# Substitutions in a minibinder against fungal prefoldin subunit 2

The binder covered a long, largely helical surface of prefoldin subunit 2 from Fungi incertae sedis, where nonpolar side chains lie among glutamates and lysines. The target sequence may represent one domain of the protein. The starting minibinder had 74 residues and met this surface with two helices.

Target sequence: MSQNDIVKEFNAYKQELQGLASKAGELEMEIEEHKLVIDTIKPMEPERTCFRLINGVLVERTVKEVLPALEANLEGISKIISVIMEQYKKKETEFIEFQKKNKIRDGQINQS

Starting binder sequence: SEALERLERLLDRFEEFLGRLSEFFEEQLRRSEEGGSSDRRELAREAIDLIEEQQRAAETIEEVIEELEEEERR

Predicted structure:
């Protein structure tokens, strides 16, 4: 493997790891956004302290029909995060082995 | 109903995000077919399946929201 090929592959590993980390962060932001919406919809159920005329009926239907689906979305996002983190660990292991195979230490390949 | 508007915006953004995420894992599949490990292919395929499930769930939620908004206008 030529030196130029080694540098290209090193940078490809770094780019993929950075991409996986970025996607995990985006998914964590989606989790937080789902939680905010769930928190907004959940208290729209009838509370004992307030009457809501027509909106009270609409709120109950929304919570019964949409809230479980939003919580399932949250679970699905969490599963996808787990897959991304496993991909990250496997790719990171491959990166470490690539560096050992080519006798590379962090900082020996200068990147721009 | 501001809560329903926030829910609609969330679902629209989420569906767009799922599309980008699917493309990300499809690219991983293409690269792993060129010499990647079978474990990485399995993980990418699993992620794509999960994303497709979320896309169908999001469509169902949008249909419910549209029905609820229609009733609110009455």
């Amino acid at each position: 493997m030529s030196q130029n090929d080694i540098v290209k592959e090193f940078n490809a590993y770094k780019q993929e790891l950075q991409g996986l980390a970025s996607k995990a962060g985006e998914l964590e932001m989606e989790i937080e956004e789902h939680k905010l919406v769930i928190d907004t919809i959940k208290p729209m159920e009838p509370e004992r302290t307030c009457f809501r005329l027509i909106n009270g009926v609409l709120v109950e239907r929304t919570v019964k029909e949409v809230l479980p689906a939003l919580e399932a979305n949250l679970e699905g996002i969490s599963k996808i995060i787990s897959v991304i983190m496993e991909q990250y660990k496997k790719k990171e292991t491959e990166f470490i082995e690539f560096q050992k195979k080519n006798k590379i230490r962090d900082g020996q390949i200068n990147q721009s | 109903s501001e809560a329903l508007e926030r829910l609609e915006r969330l679902l629209d953004r989420f569906e767009e995000f799922l599309g980008r995420l699917s493309e990300f894992f499809e690219e991983q599949l293409r690269r792993s077919e060129e010499g990647g490990s079978s474990d990485r292919r399995e993980l990418a395929r699993e992620a794509i399946d999960l994303i497709e499930e979320q896309q169908r769930a999001a469509e169902t939620i949008e249909e419910v929201i549209e029905e609820l908004e229609e009733e609110e206008r009455r």

All structures and outcomes were computed, and no affinity was measured. Each variant was built on the current lead, the best design up to that point, and compared with it.

## 1. I61F

Versus the starting design, I61F was predicted to bind about equally well. In binder helix 2, Ile61 had packed against target Val66 and Ala69. Phenylalanine kept these partners and also reached target Arg52 and Glu65, but binder Leu68 lost contact with target Leu58 and Thr62. The ring seemed to fit without a net benefit and was not retained.

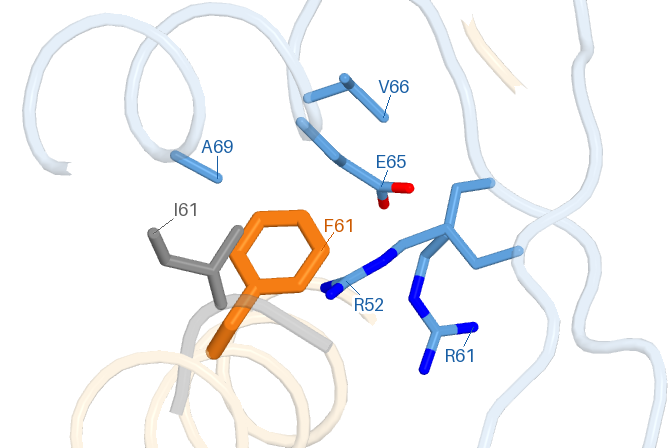
I61F near target Arg52, Glu65, Val66 and Ala69, with the old binder laid onto the new pose, the old side chain gray, the new one orange and target residues blue. Throughout, dashed lines are the polar contacts of just the one model drawn; a bond that most other predictions lack is treated as absent in the text.

## 2. I61L

I61L left predicted affinity essentially unchanged. Leucine lay against target Val66 and Ala69, just as isoleucine had. Together with the phenylalanine result, this suggested that the site accepted nonpolar side chains of several shapes. Ile61 was kept.

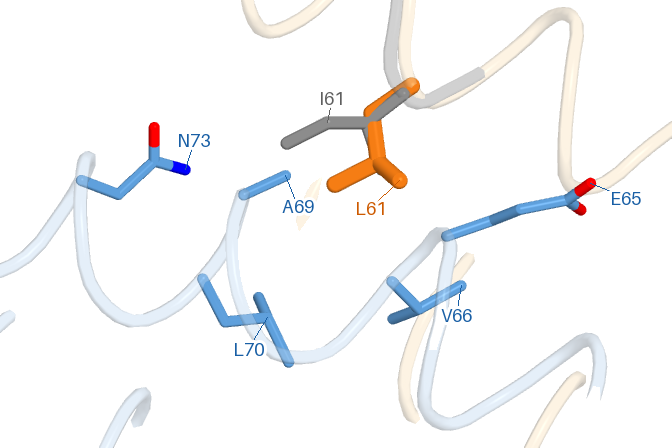
I61L with target Glu65, Val66, Ala69, Leu70 and Asn73.

## 3. A57N

In the presence of A57N, modelled binding appeared enhanced. Ala57, in binder helix 2, had only grazed target Asn73. The asparagine amide formed hydrogen bonds to that residue and to the backbone of target Ala69. The gain probably came from supplying polar groups with a partner that a methyl group could not provide. This variant became the current lead.

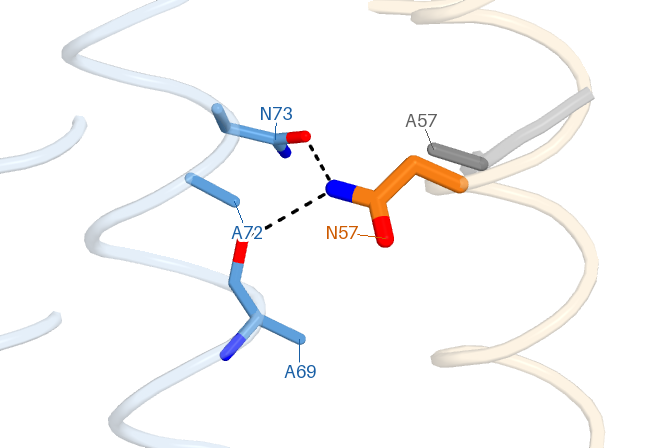
A57N with target Ala69, Ala72 and Asn73.

## 4. I51Y

For this binder, I51Y was predicted to hinder binding. Ile51, in helix 2, had made only marginal contact with target Ile80, and tyrosine found no stable partner. The pose shifted, separating binder Leu7 from target Val37 and breaking the hydrogen bond from binder Gln28 to target Gln87. The bulky ring may have disturbed how the helices sat, and it was discarded.

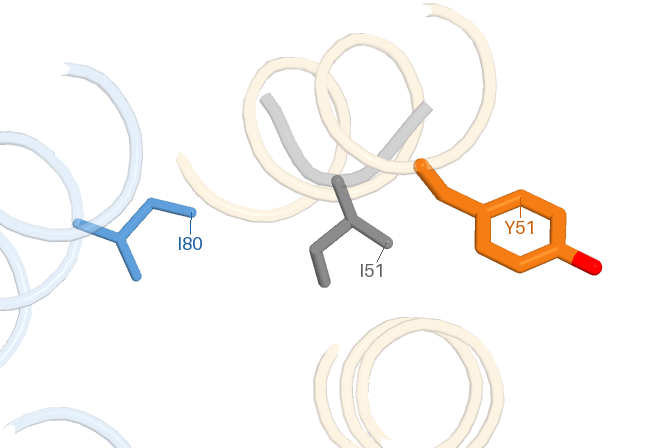
I51Y beside target Ile80.

## 5. L7Q/F14L/I51K

Versus the current lead, L7Q/F14L/I51K was predicted to bind far worse. In helix 1 of the lead, Leu7 had packed against target Val37 and Leu70, and Phe14 against target Glu30, His34 and Ile77. Binder Ile51 had lain at the edge of target Ile80. The variant could not be placed reliably, so its contacts were unknown. Making two nonpolar positions polar while removing a ring plausibly weakened the packing, but no single substitution could be blamed. None was kept.

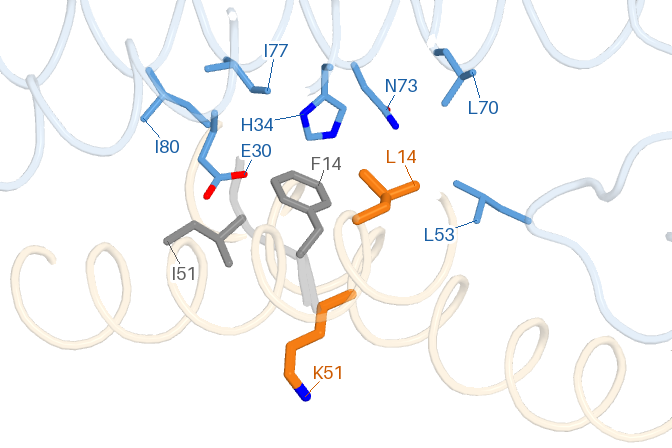
F14L and I51K with target residues including His34, Leu70, Ile77 and Ile80.

## 6. V64S

V64S lowered predicted affinity. Val64, in binder helix 2, had rested on target Thr62 and Val66, whereas serine made no lasting contact. The binder shifted, and its Leu10 and Ile61 lost touch with target Glu33 and Ala69, respectively. The smaller, polar serine apparently could not replace valine's nonpolar support, so Val64 stayed.

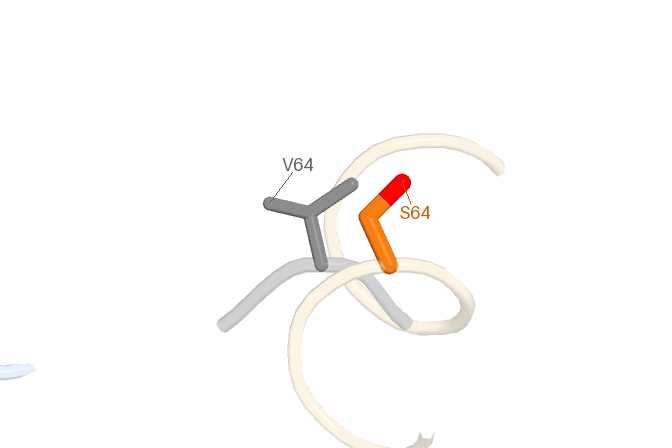
V64S with the old binder laid onto the new pose and no target residue close enough to be drawn.

## 7. Q54N

With Q54N, binding appeared enhanced in the prediction. Gln54, in binder helix 2, had packed against target Gly76, while the shorter asparagine only brushed target Asn73, Gly76 and Ile77. Elsewhere, binder Ala3, Ile61 and Glu71 gained contacts with target Met44, Leu70 and Cys50, respectively. The local contacts did not explain the gain, although a shorter side chain may have let the helix settle more favorably. Q54N joined A57N in the current lead.

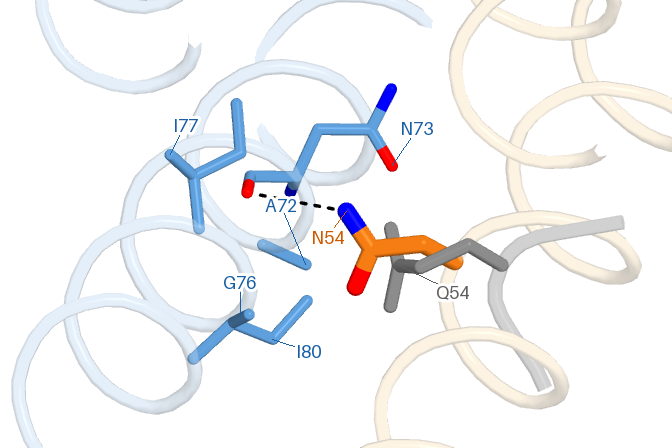
Q54N with target Asn73, Gly76, Ile77 and Ile80.

## 8. E63R/E67A/E72A

E63R/E67A/E72A was computed to be roughly binding-neutral. All three positions lay late in binder helix 2, and position 63 had no persistent target contact as either residue. The alanines removed the salt bridges from binder Glu67 to target Arg52 and from binder Glu72 to target Arg48, while binder Leu68 gained packing against target Leu58 and Arg61. The bridges either contributed little or were compensated for. The lead was unchanged.

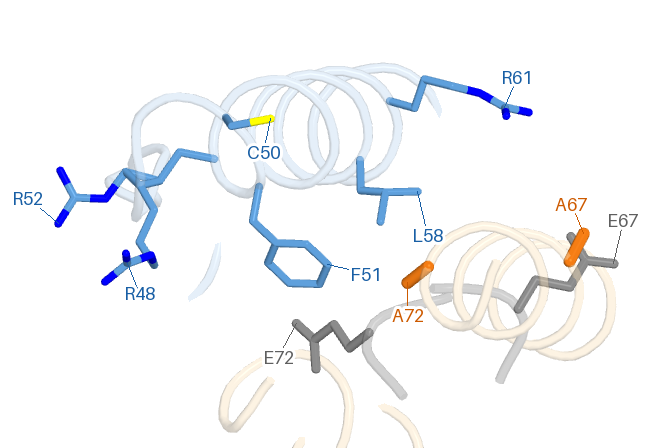
E67A and E72A with target residues including Arg48, Arg52, Leu58 and Arg61.

## 9. R13S

Versus the current lead, R13S was predicted to bind about equally well. Arg13, in binder helix 1, had packed against target Glu33 and formed a salt bridge with it; serine merely grazed target Glu30. Binder Asn57 also lost its hydrogen bond to the backbone of target Ala69. The ion pair seemed dispensable, perhaps because water competes well for exposed charges. The variant was not adopted.

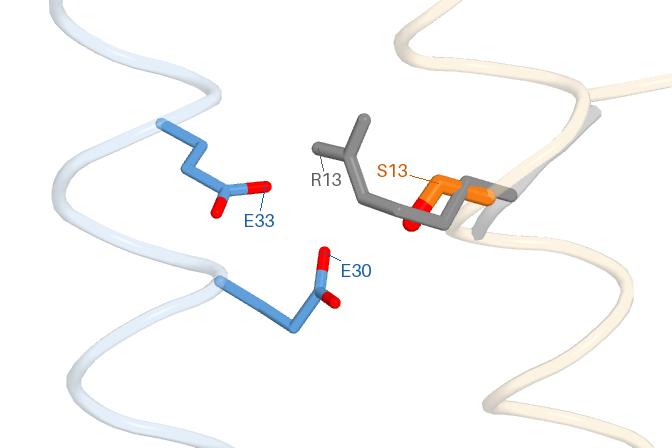
R13S with target Glu30 and Glu33.

## 10. F14L

F14L on its own reduced predicted affinity. Leucine kept binder Phe14's contacts with target Glu30 and Ile77 but lost target His34. Further along helix 1, binder Phe17 and Leu21 lost packing against target Glu30 and Leu27, respectively. New salt bridges from binder Arg6 to target Glu33 and from binder Arg20 to target Glu26 did not make up the difference. The phenyl ring probably filled this site better and was kept.

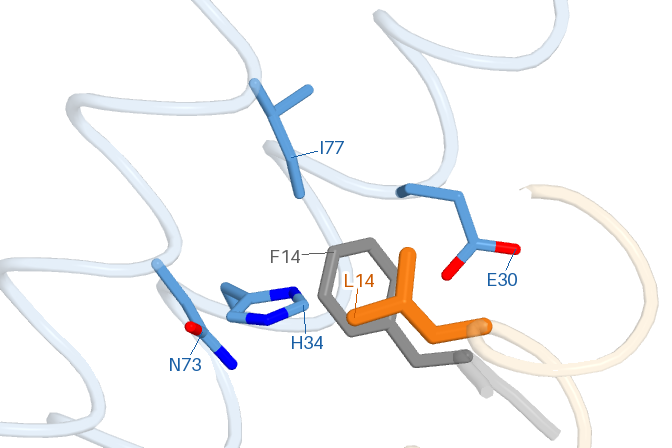
F14L with target Glu30, His34, Asn73 and Ile77.

## 11. L68P

In the presence of L68P, modelled binding appeared diminished. Leu68, near the end of binder helix 2, had packed against target Cys50, and proline had no consistent partner. Contacts also rearranged along helix 1, where binder Leu7 exchanged target Ile41 for Val66. Proline lacks the backbone NH needed for helical hydrogen bonding, so helix distortion may have compounded the lost packing. Leu68 was retained.

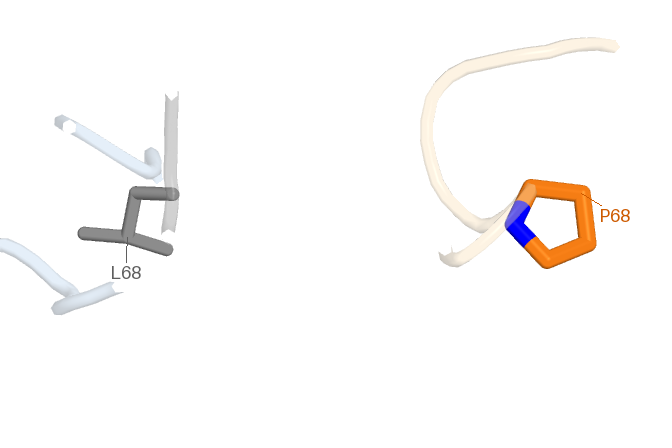
L68P with the old binder laid onto the new pose and no target residue near enough to be drawn.

## 12. F14W

For this binder, F14W was predicted to hinder binding. Tryptophan preserved the contacts with target Glu30, His34 and Ile77 and added target Leu27. However, binder Leu4, Leu7 and Phe17 lost their respective contacts with target Met44, Ile41 and Glu30. Since both a smaller and a larger side chain had fared worse, the site appeared to favor the size and shape of phenylalanine, which stayed.

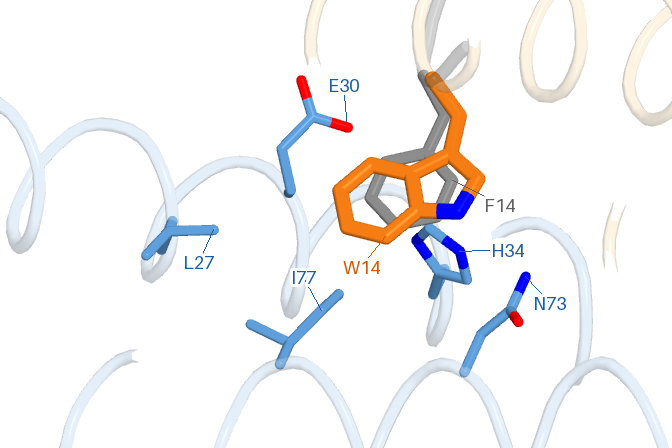
F14W with target Leu27, Glu30, His34 and Ile77.

## 13. D39N/L43I/E67Q

Versus the current lead, D39N/L43I/E67Q was predicted to bind far worse. Early in binder helix 2, Asn39 lost the salt bridge that aspartate had made with target Lys90. Ile43 kept target Glu86 and Gln87 but lost leucine's contacts with Val83 and Lys90. Binder Gln67 traded a salt bridge with target Arg52 for a hydrogen bond to target Arg61. That bridge had been lost without net cost in variant 8, which pointed toward positions 39 and 43, although neither was tested alone. The variant was dropped.

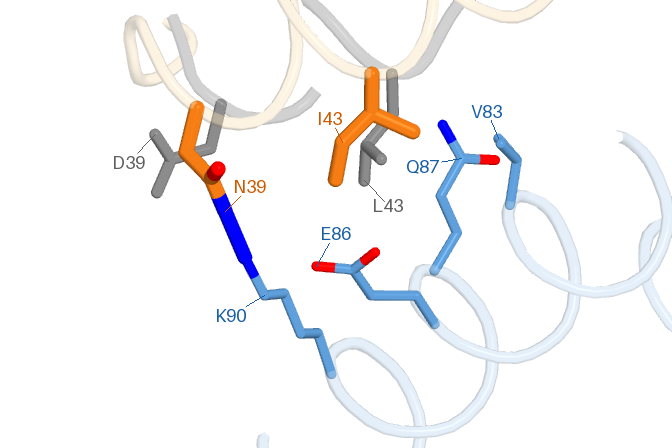
L43I and D39N with target Val83, Glu86, Gln87 and Lys90.

## 14. F24L/E46V/L68D

F24L/E46V/L68D sharply lowered predicted affinity. In the lead, Phe24 of helix 1 had packed against target Leu20 and Lys23, while Glu46 and Leu68 of helix 2 had met target Val83 and Cys50, respectively. No dependable pose emerged for the variant. Losing a ring and putting a charge at a nonpolar contact were both plausible causes, but the three effects could not be separated. The lead stood.

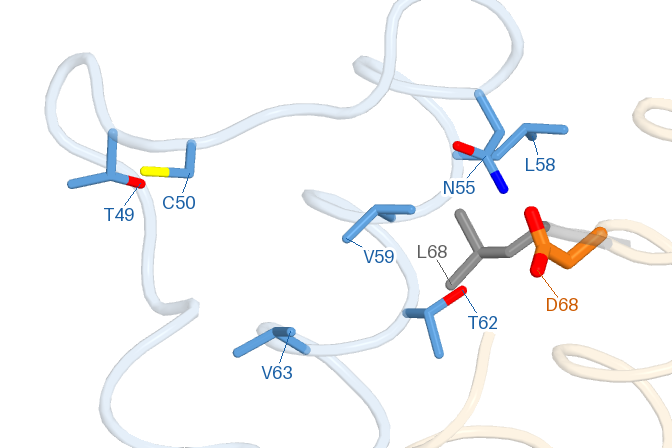
L68D with target residues including Cys50, Leu58 and Thr62.

## 15. L7I/F14I/E72F

With L7I/F14I/E72F, binding appeared diminished in the model. Binder Ile7 kept target Val37 and Leu70 and exchanged Ile41 for Val66. Binder Phe72 replaced the salt bridge to target Arg48 with packing against target Val57 and Leu58. Binder Ile14, like leucine before it, lost target His34. This fitted a preference for Phe14, though the combination did not isolate it. None of the three was carried forward.

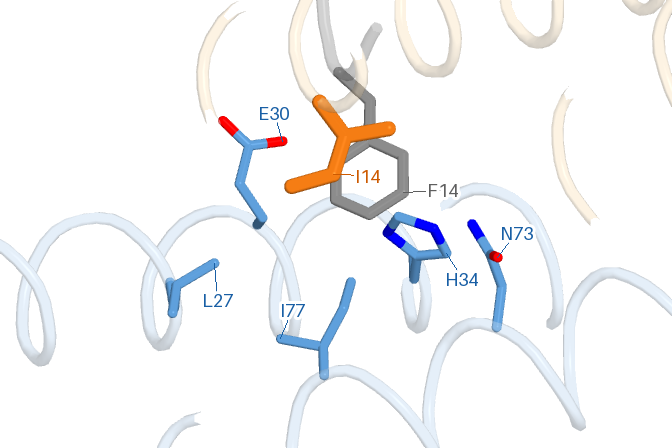
F14I with target Leu27, Glu30, His34 and Ile77.

## 16. R13S/F24Y/R40Q

R13S/F24Y/R40Q was predicted to help binding. Binder Ser13 gave up the salt bridge with target Glu33. Binder Tyr24 still packed against target Lys23 and added a hydrogen bond to the backbone of target Leu20. Early in binder helix 2, Arg40 had paired with target Glu94 but lain close to the like charge of target Lys91. Neutral Gln40 packed against Lys91 and target Gln87, forming side-chain and backbone hydrogen bonds with the latter.

Because R13S alone had made little difference, the gain probably arose from F24Y, R40Q or both, through new hydrogen bonds or relieved repulsion. This variant became the current lead.

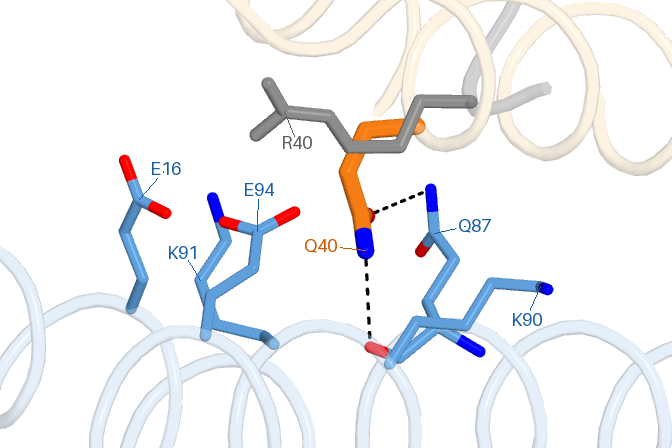
R40Q with target Gln87, Lys90, Lys91 and Glu94.

## Final design and target preferences

The best design carried R13S/F24Y/R40Q/Q54N/A57N. It was predicted to bind far better than the starting design, and its interface was modelled with confidence.

Final binder sequence: SEALERLERLLDSFEEFLGRLSEYFEEQLRRSEEGGSSDQRELAREAIDLIEENQRNAETIEEVIEELEEEERR

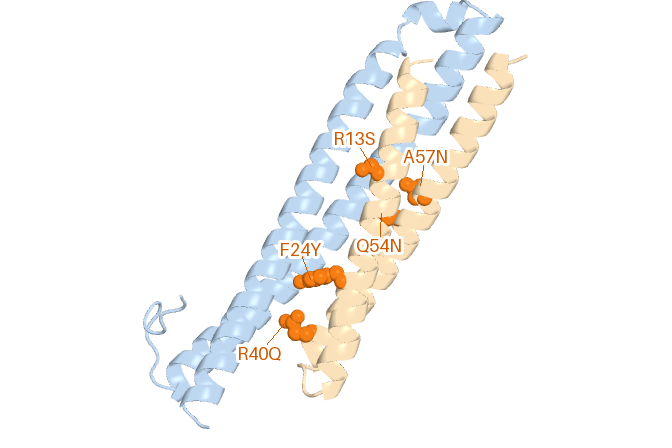
The final complex, with the target pale blue, the binder pale orange and side chains that differ from the start as orange spheres.

The predictions favored nonpolar packing along both binder helices. In helix 1, Leu7 and Leu10 covered the area around target Val37, and Phe17 and Leu21 covered target Leu27. Position 14 was best served by phenylalanine against target His34 and Ile77. In helix 2, Leu43 and Leu50 met target Val83 and Ile80, respectively, followed by Ile61, Val64 and Leu68. Position 61 also accepted leucine or phenylalanine.

Among polar residues, the predictions favored short amides at binder positions 54 and 57, with Asn57 bonding to target Ala69 and Asn73. Tyr24 near target Leu20 and neutral Gln40 near target Gln87 and Lys91 were favored in combination. Salt bridges from binder positions 13, 67 and 72 appeared expendable, whereas the pairing of binder Asp39 with target Lys90 seemed worth preserving, on less direct evidence. The predictions argued against smaller or larger replacements for Phe14, tyrosine at 51, serine at 64 and proline at 68.